Scientist: The target is a bacterial DUF2835 domain-containing protein: MELYFKLTLSYQDFLPYYQGLADKVEVRESQGRILWINGRHFRRFLTENGIHGQFKLVLDDKGQFVSLERL

The starting nanobody, numbered sequentially, is: QVQLQESGGGLVQAGDSLRLSCAASGRISSNNAMGWFRQAPGKEREFVAASAKSSYLRDSVKGRFTISRNNAKNTVYLQMNSLKPEDTAVYYCVAADNPDVLFLYREAFYAYWGQGTQVTVSS

Modelled complex:
Amino acid sequence: MELYFKLTLSYQDFLPYYQGLADKVEVRESQGRILWINGRHFRRFLTENGIHGQFKLVLDDKGQFVSLERL
Amino acid sequence: QVQLQESGGGLVQAGDSLRLSCAASGRISSNNAMGWFRQAPGKEREFVAASAKSSYLRDSVKGRFTISRNNAKNTVYLQMNSLKPEDTAVYYCVAADNPDVLFLYREAFYAYWGQGTQVTVSS
């Protein structure tokens, strides 16, 4: 299952997820559905300007995380 | 390891109100979603509402239903106002078990399910 969403978080807003103090990031995907995604999957996209971009999330048939890519 | 028990169902007339309650027997973190699905006879189970960081309701019940949560009691409530015959269903309480990804409206992402409580709305 492939899901598409935009995410914009400042560096300060993302810092708690990077530090492990926060858990889930809430996103609205392209069809309007609400997802909670563990913030750990966004760490590798963090820059001095925070997290910005369009993303593709891939889940397997059981709804388990497969991959997260910035488009 | 978590058991959910619904209460508050019953037979009412169109336009009436009911309040459903669901108590969890184990501790559920306030960061985990709790909510309600329903299944009418001969139909697929469908999302009704979830209490997560905010409240989420299916479009057909917005303005009529509200969901609330008492974290101290591990209890979620569904206030159902202006009930219609099409609201007739078995209502199931659900809770997530901290999945890595959660779709709030999809039943497959909820680990814990109650036995269900019947709500019947006569015209």

Colleague: Every structure and outcome here is a prediction, with no binding measurements behind it.

Scientist: What does p.Pro99Met/p.Val101Ser/p.Phe103Ile do in CDR3? Pro99's backbone hydrogen-bonds to target Lys24, Val101 rests against target Ile37, Leu59 and Phe65, and Phe103 against target Met1, Leu3 and Leu35.

Colleague: It is predicted to be harmful, leaving no reliable pose. Polar serine may suit Val101's greasy surroundings poorly, though the substitutions can't be separated.

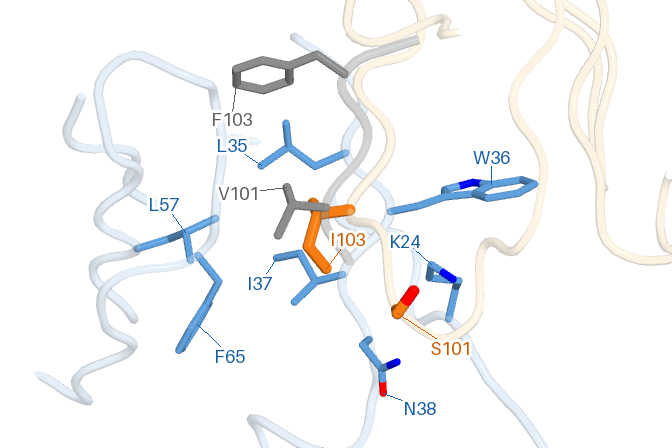
Binder p.Phe103Ile and p.Val101Ser near target Leu35, Ile37 and Phe65, with old side chains gray, new ones orange and target residues blue. These views use one predicted model apiece and draw its polar contacts as dashes; some don't hold up in repeat predictions, and the text doesn't count them.

Scientist: And p.Asn31Leu/p.Val101Glu/p.Leu102Phe? Asn31 in CDR1 grazes target Trp36, while Leu102 lies against it and pairs with its backbone.

Colleague: This is predicted to be very harmful, and placement becomes uncertain. Burying a charge at binder position 101 could contribute.

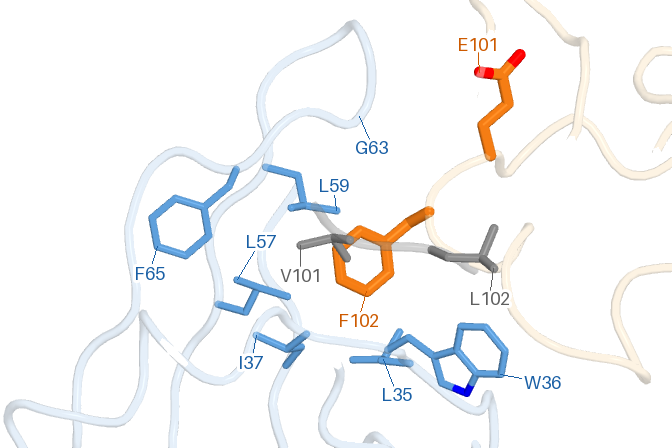
Binder p.Leu102Phe and p.Val101Glu near target Trp36, Ile37 and Leu59.

Scientist: What about p.Asn31Ile/p.Asn98Pro/p.Val101Ile? Asn98 hydrogen-bonds to target Lys24.

Colleague: The prediction is harmful, again without a trustworthy pose. Proline lacks asparagine's bonding side chain and may distort the loop, or even isoleucine may crowd Val101's site.

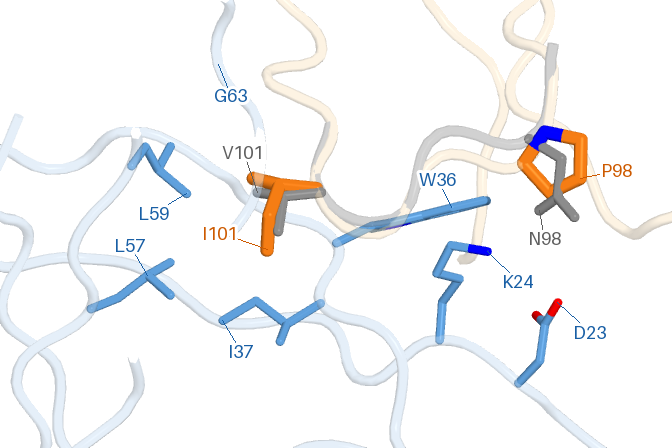
Binder p.Val101Ile and p.Asn98Pro near target Lys24, Ile37 and Leu59.

Scientist: Take p.Lys53Thr/p.Leu104Ala/p.Tyr105Asn. Lys53 in CDR2 touches target Trp36 and bonds to target Lys24's backbone. Leu104 meets target Ile34, and Tyr105 target Arg33.

Colleague: It is predicted to be harmless, with no gain, so the template remains the starting design. Thr53 keeps the bond, Ala104 touches target Trp36 and pairs backbones with target Ile34, and Asn105 makes no lasting contact. Hydrogen bonds lost and gained elsewhere may roughly offset.

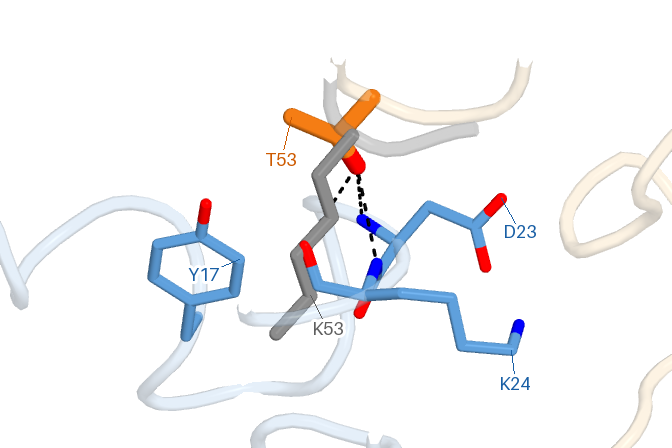
Binder p.Lys53Thr near target Asp23 and Lys24.

Scientist: How about p.Val101Tyr/p.Leu102Ile/p.Phe103Tyr, at the three residues facing target Phe65, Trp36 and Leu35, respectively?

Colleague: That mutant is predicted to be harmful and can't be placed reliably. Extra bulk and hydroxyls may fit the nonpolar surface badly.

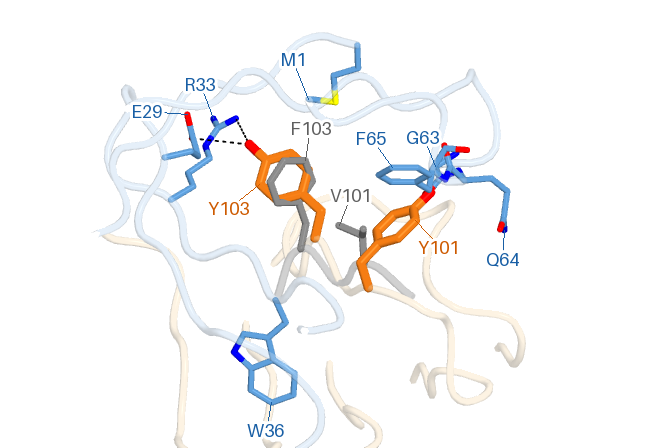
Binder p.Val101Tyr and p.Phe103Tyr near target Met1, Trp36 and Phe65.

Scientist: And p.Ala52Leu alone? Ala52 in CDR2 sits against target Trp36.

Colleague: Predicted to be helpful, it becomes the template. Leucine reaches target Lys24 as well as Trp36, probably burying more nonpolar surface. Binder Leu104 also gains contact with that tryptophan, although binder Arg106 now approaches the like-charged target Arg33.

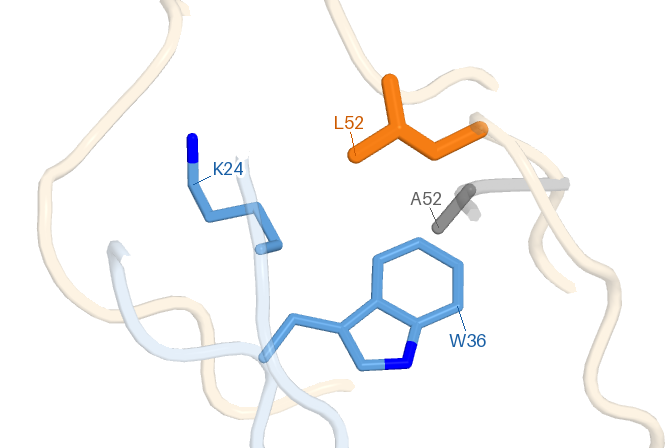
Binder p.Ala52Leu beside target Lys24 and Trp36.

Scientist: What follows from p.Leu52Gln/p.Val101Phe/p.Leu102Ser? Both leucines touch target Trp36, and Val101 retains its hydrophobic site.

Colleague: A very harmful effect is predicted, with no dependable pose. Polar replacements may cover the tryptophan less well, while phenylalanine may overfill valine's place.

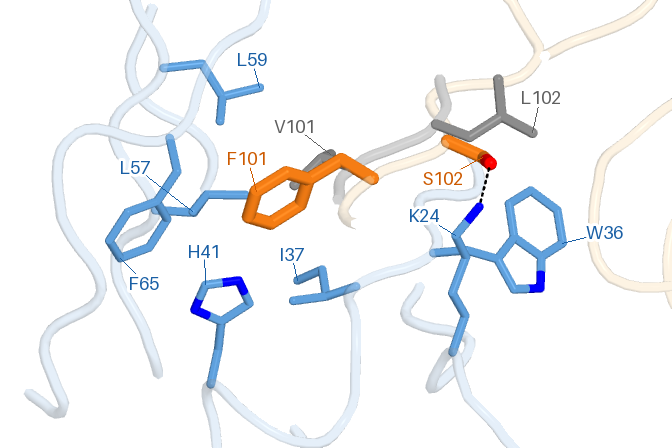
Binder p.Val101Phe and p.Leu102Ser near target Trp36, Ile37 and Phe65.

Scientist: Consider p.Leu52His/p.Val101Arg/p.Arg106Phe, which includes the arginine near target Arg33.

Colleague: This too is predicted to be very harmful, and docking is uncertain. Any relief of repulsion may be outweighed by putting a long, charged side chain at binder position 101.

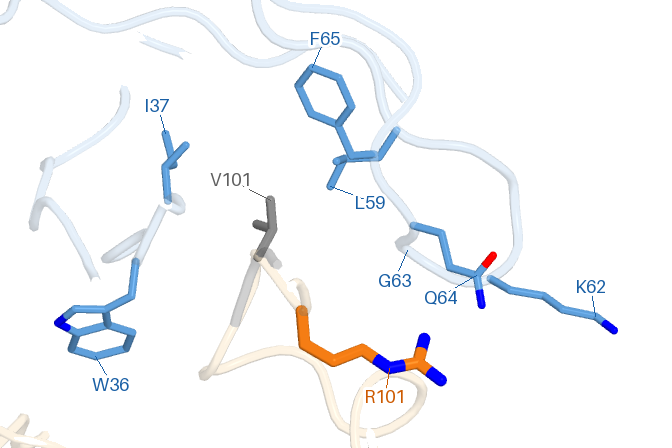
Binder p.Val101Arg near target Ile37, Leu59 and Phe65.

Scientist: What does p.Val101Trp do by itself, against target Ile37, Leu59 and Phe65?

Colleague: Alone, it is predicted to be very harmful, leaving no credible pose. Hydrophobicity apparently isn't enough. Together with the other replacements here, this suggests a snug site suited to valine.

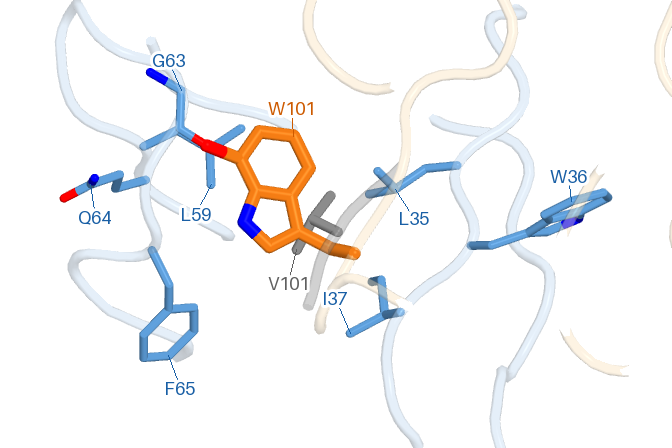
Binder p.Val101Trp near target Ile37, Leu59 and Phe65.

Scientist: And p.Ala50Tyr/p.Pro99Tyr/p.Phe109Tyr? In the template, Ala50 touches target Trp36, Pro99 brushes target Lys24, and Phe109 rests on target Gly63.

Colleague: The combination is predicted to be harmful. Tyr50 keeps its contact, Tyr99's backbone bonds to target Lys24, and Tyr109 bonds to target Gly63's backbone. However, binder Leu102 stops packing against target Trp36, which may cost more than those bonds return.

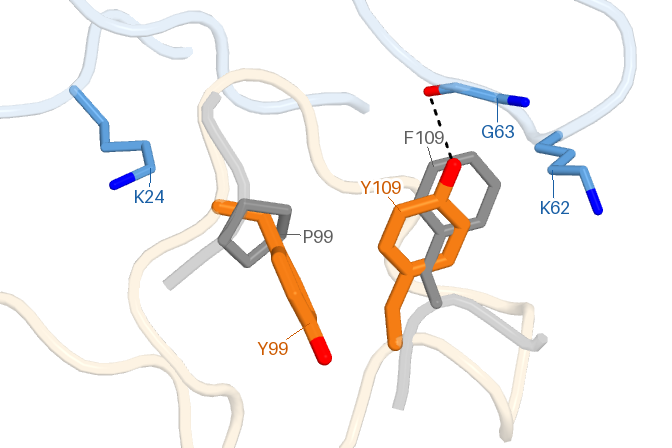
Binder p.Phe109Tyr and p.Pro99Tyr near target Lys24 and Gly63.

Scientist: What about p.Leu52Ser/p.Lys53Tyr/p.Pro99Ser? Leu52 contacts target Lys24 and Trp36, Lys53 now has no stable partner, and Pro99 only skims target Lys24.

Colleague: This mutant is predicted to be very helpful and becomes the template. Ser52 still touches target Trp36, Tyr53 lies against target Leu21 and Ala22, and Ser99 hydrogen-bonds to target Gln64. Binder Val101 loses target Ile37. The wider footprint plausibly explains the gain, but no substitution can be credited individually.

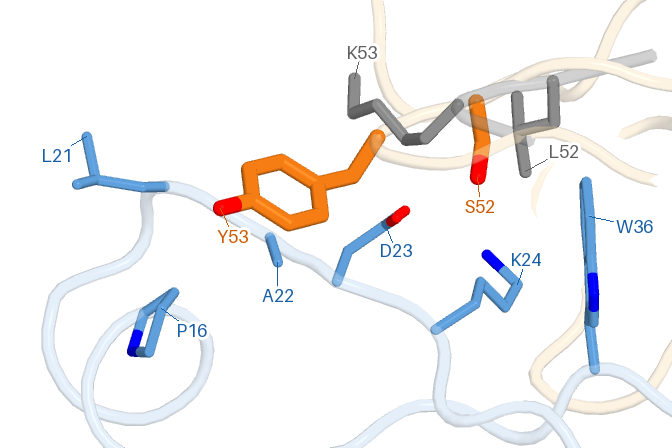
Binder p.Lys53Tyr and p.Leu52Ser near target Leu21, Ala22 and Trp36.

Scientist: How does p.Ala33Pro/p.Leu102Ile/p.Leu104Asp fare? All three old residues touch target Trp36, and Leu104 also lies against target Ile34, pairing with its backbone.

Colleague: It is predicted to be very harmful. All three still reach the tryptophan, but the pose shifts, position 104 loses its backbone pairing, and binder Tyr56 leaves target Glu26 and Ile34. Aspartate may be unwelcome on this hydrophobic surface.

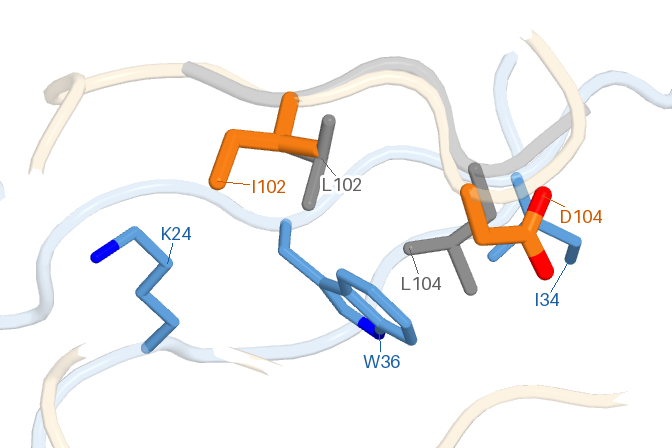
Binder p.Leu102Ile and p.Leu104Asp near target Ile34 and Trp36.

Scientist: And p.Phe103Ile on its own? Phe103 now contacts target Leu3, Arg33, Leu35 and Leu59.

Colleague: It is predicted to be harmless but no improvement, so the template keeps phenylalanine. Isoleucine retains only target Arg33 and Leu35, while binder Val101 picks up target Ile37 and Leu57, perhaps compensating.

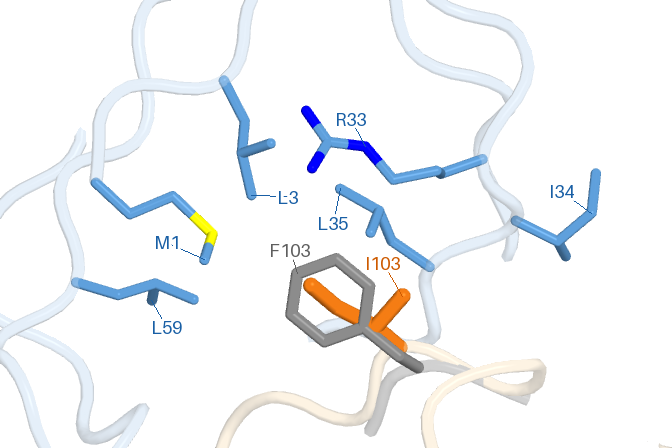
Binder p.Phe103Ile near target Leu3, Arg33, Leu35 and Leu59.

Scientist: Take p.Ala33Val/p.Ala50Val/p.Ser52Tyr, replacing three small residues around target Trp36.

Colleague: Together they are predicted to be very harmful. All keep that contact, and Tyr52 adds a hydrogen bond to target Asp23. Yet binder Asp100 loses a bond to target Asn38, and binder Val101 trades target Phe65 for Ile37. The combined bulk may unseat CDR3.

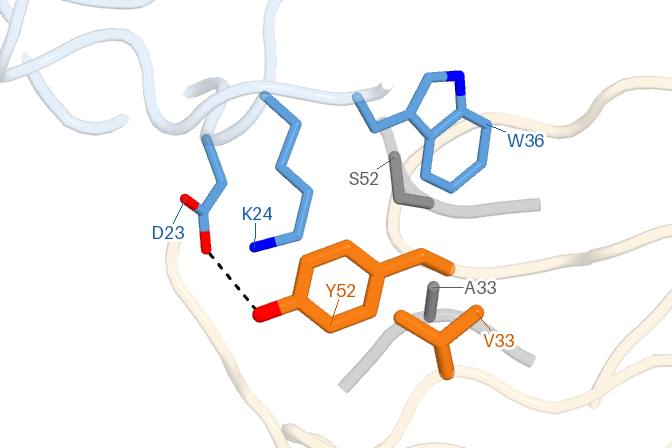
Binder p.Ser52Tyr and p.Ala33Val near target Asp23, Lys24 and Trp36.

Scientist: What of p.Ser54Thr/p.Ser99Gly/p.Leu104Arg? Ser54 grazes target Trp36, Ser99 bonds to target Gln64, and Leu104 covers target Ile34 and Trp36.

Colleague: The prediction is very harmful, with no convincing pose. Glycine lacks serine's hydroxyl and may loosen the loop, while arginine brings charge to a nonpolar contact.

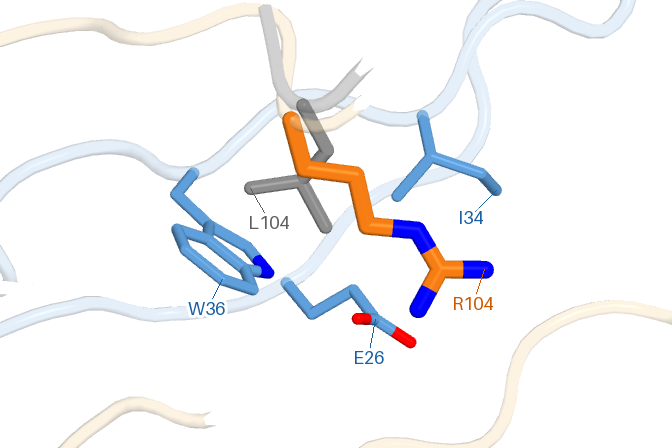
Binder p.Leu104Arg near target Glu26, Ile34 and Trp36.

Scientist: And p.Phe103Leu/p.Leu104Glu/p.Phe109Asp? These residues rest on target Leu35, Ile34 and Gly63, respectively.

Colleague: That is predicted to be very harmful. Leu103 keeps only target Arg33 and Leu35, Glu104 preserves its contacts and adds a bond to target Ile34's backbone, and Asp109 hardly reaches target Gly63. Binder Ala33 and Ser52 leave target Trp36. Since isoleucine is tolerated at 103, the new charges are likelier causes.

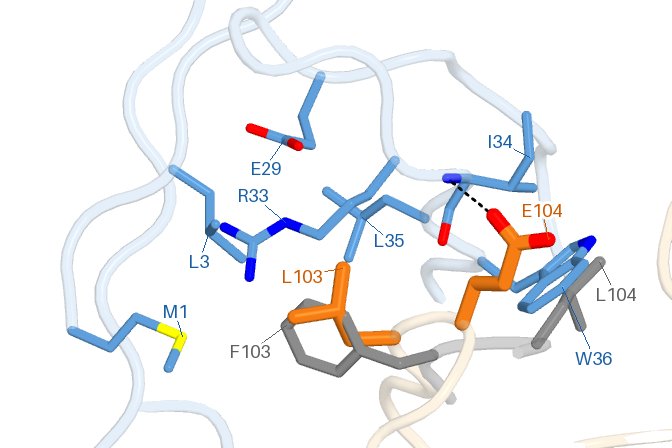
Binder p.Phe103Leu and p.Leu104Glu near target Ile34, Leu35 and Trp36.

Scientist: Which design comes out best overall?

Colleague: The one carrying p.Ala52Ser/p.Lys53Tyr/p.Pro99Ser relative to the start. It is predicted to be far better, with a confidently modelled interface: QVQLQESGGGLVQAGDSLRLSCAASGRISSNNAMGWFRQAPGKEREFVAASSYSSYLRDSVKGRFTISRNNAKNTVYLQMNSLKPEDTAVYYCVAADNSDVLFLYREAFYAYWGQGTQVTVSS

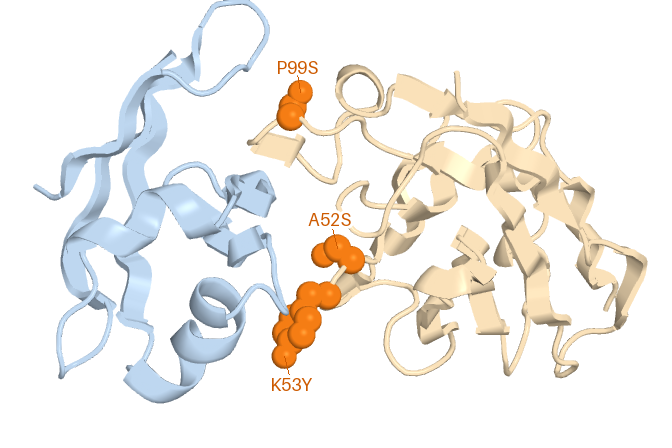
The final complex, with the target pale blue, the binder pale orange and side chains differing from the start as orange spheres.

Scientist: So what does this target want from a binder?

Colleague: The predictions favor a CDR3 laid along the target's strand, with binder Asp100, Leu102 and Leu104 pairing backbones with target Asn38, Trp36 and Ile34. Asp100, never varied, also forms a salt bridge with target Arg40 and a hydrogen bond with target His41. They favor valine at binder position 101, leucine at 102, a hydrophobic residue such as phenylalanine or isoleucine at 103, and an uncharged one at 104. Around target Trp36, small residues at binder positions 33 and 50 fare best. Leucine helps at 52, though the best design combines serine there with Tyr53 and Ser99, which reach target Leu21, Ala22 and Gln64.

The predictions argue against bulk or charge at 101, charge at 104, and enlarging several residues around the tryptophan at once, although most of that evidence comes from combined substitutions.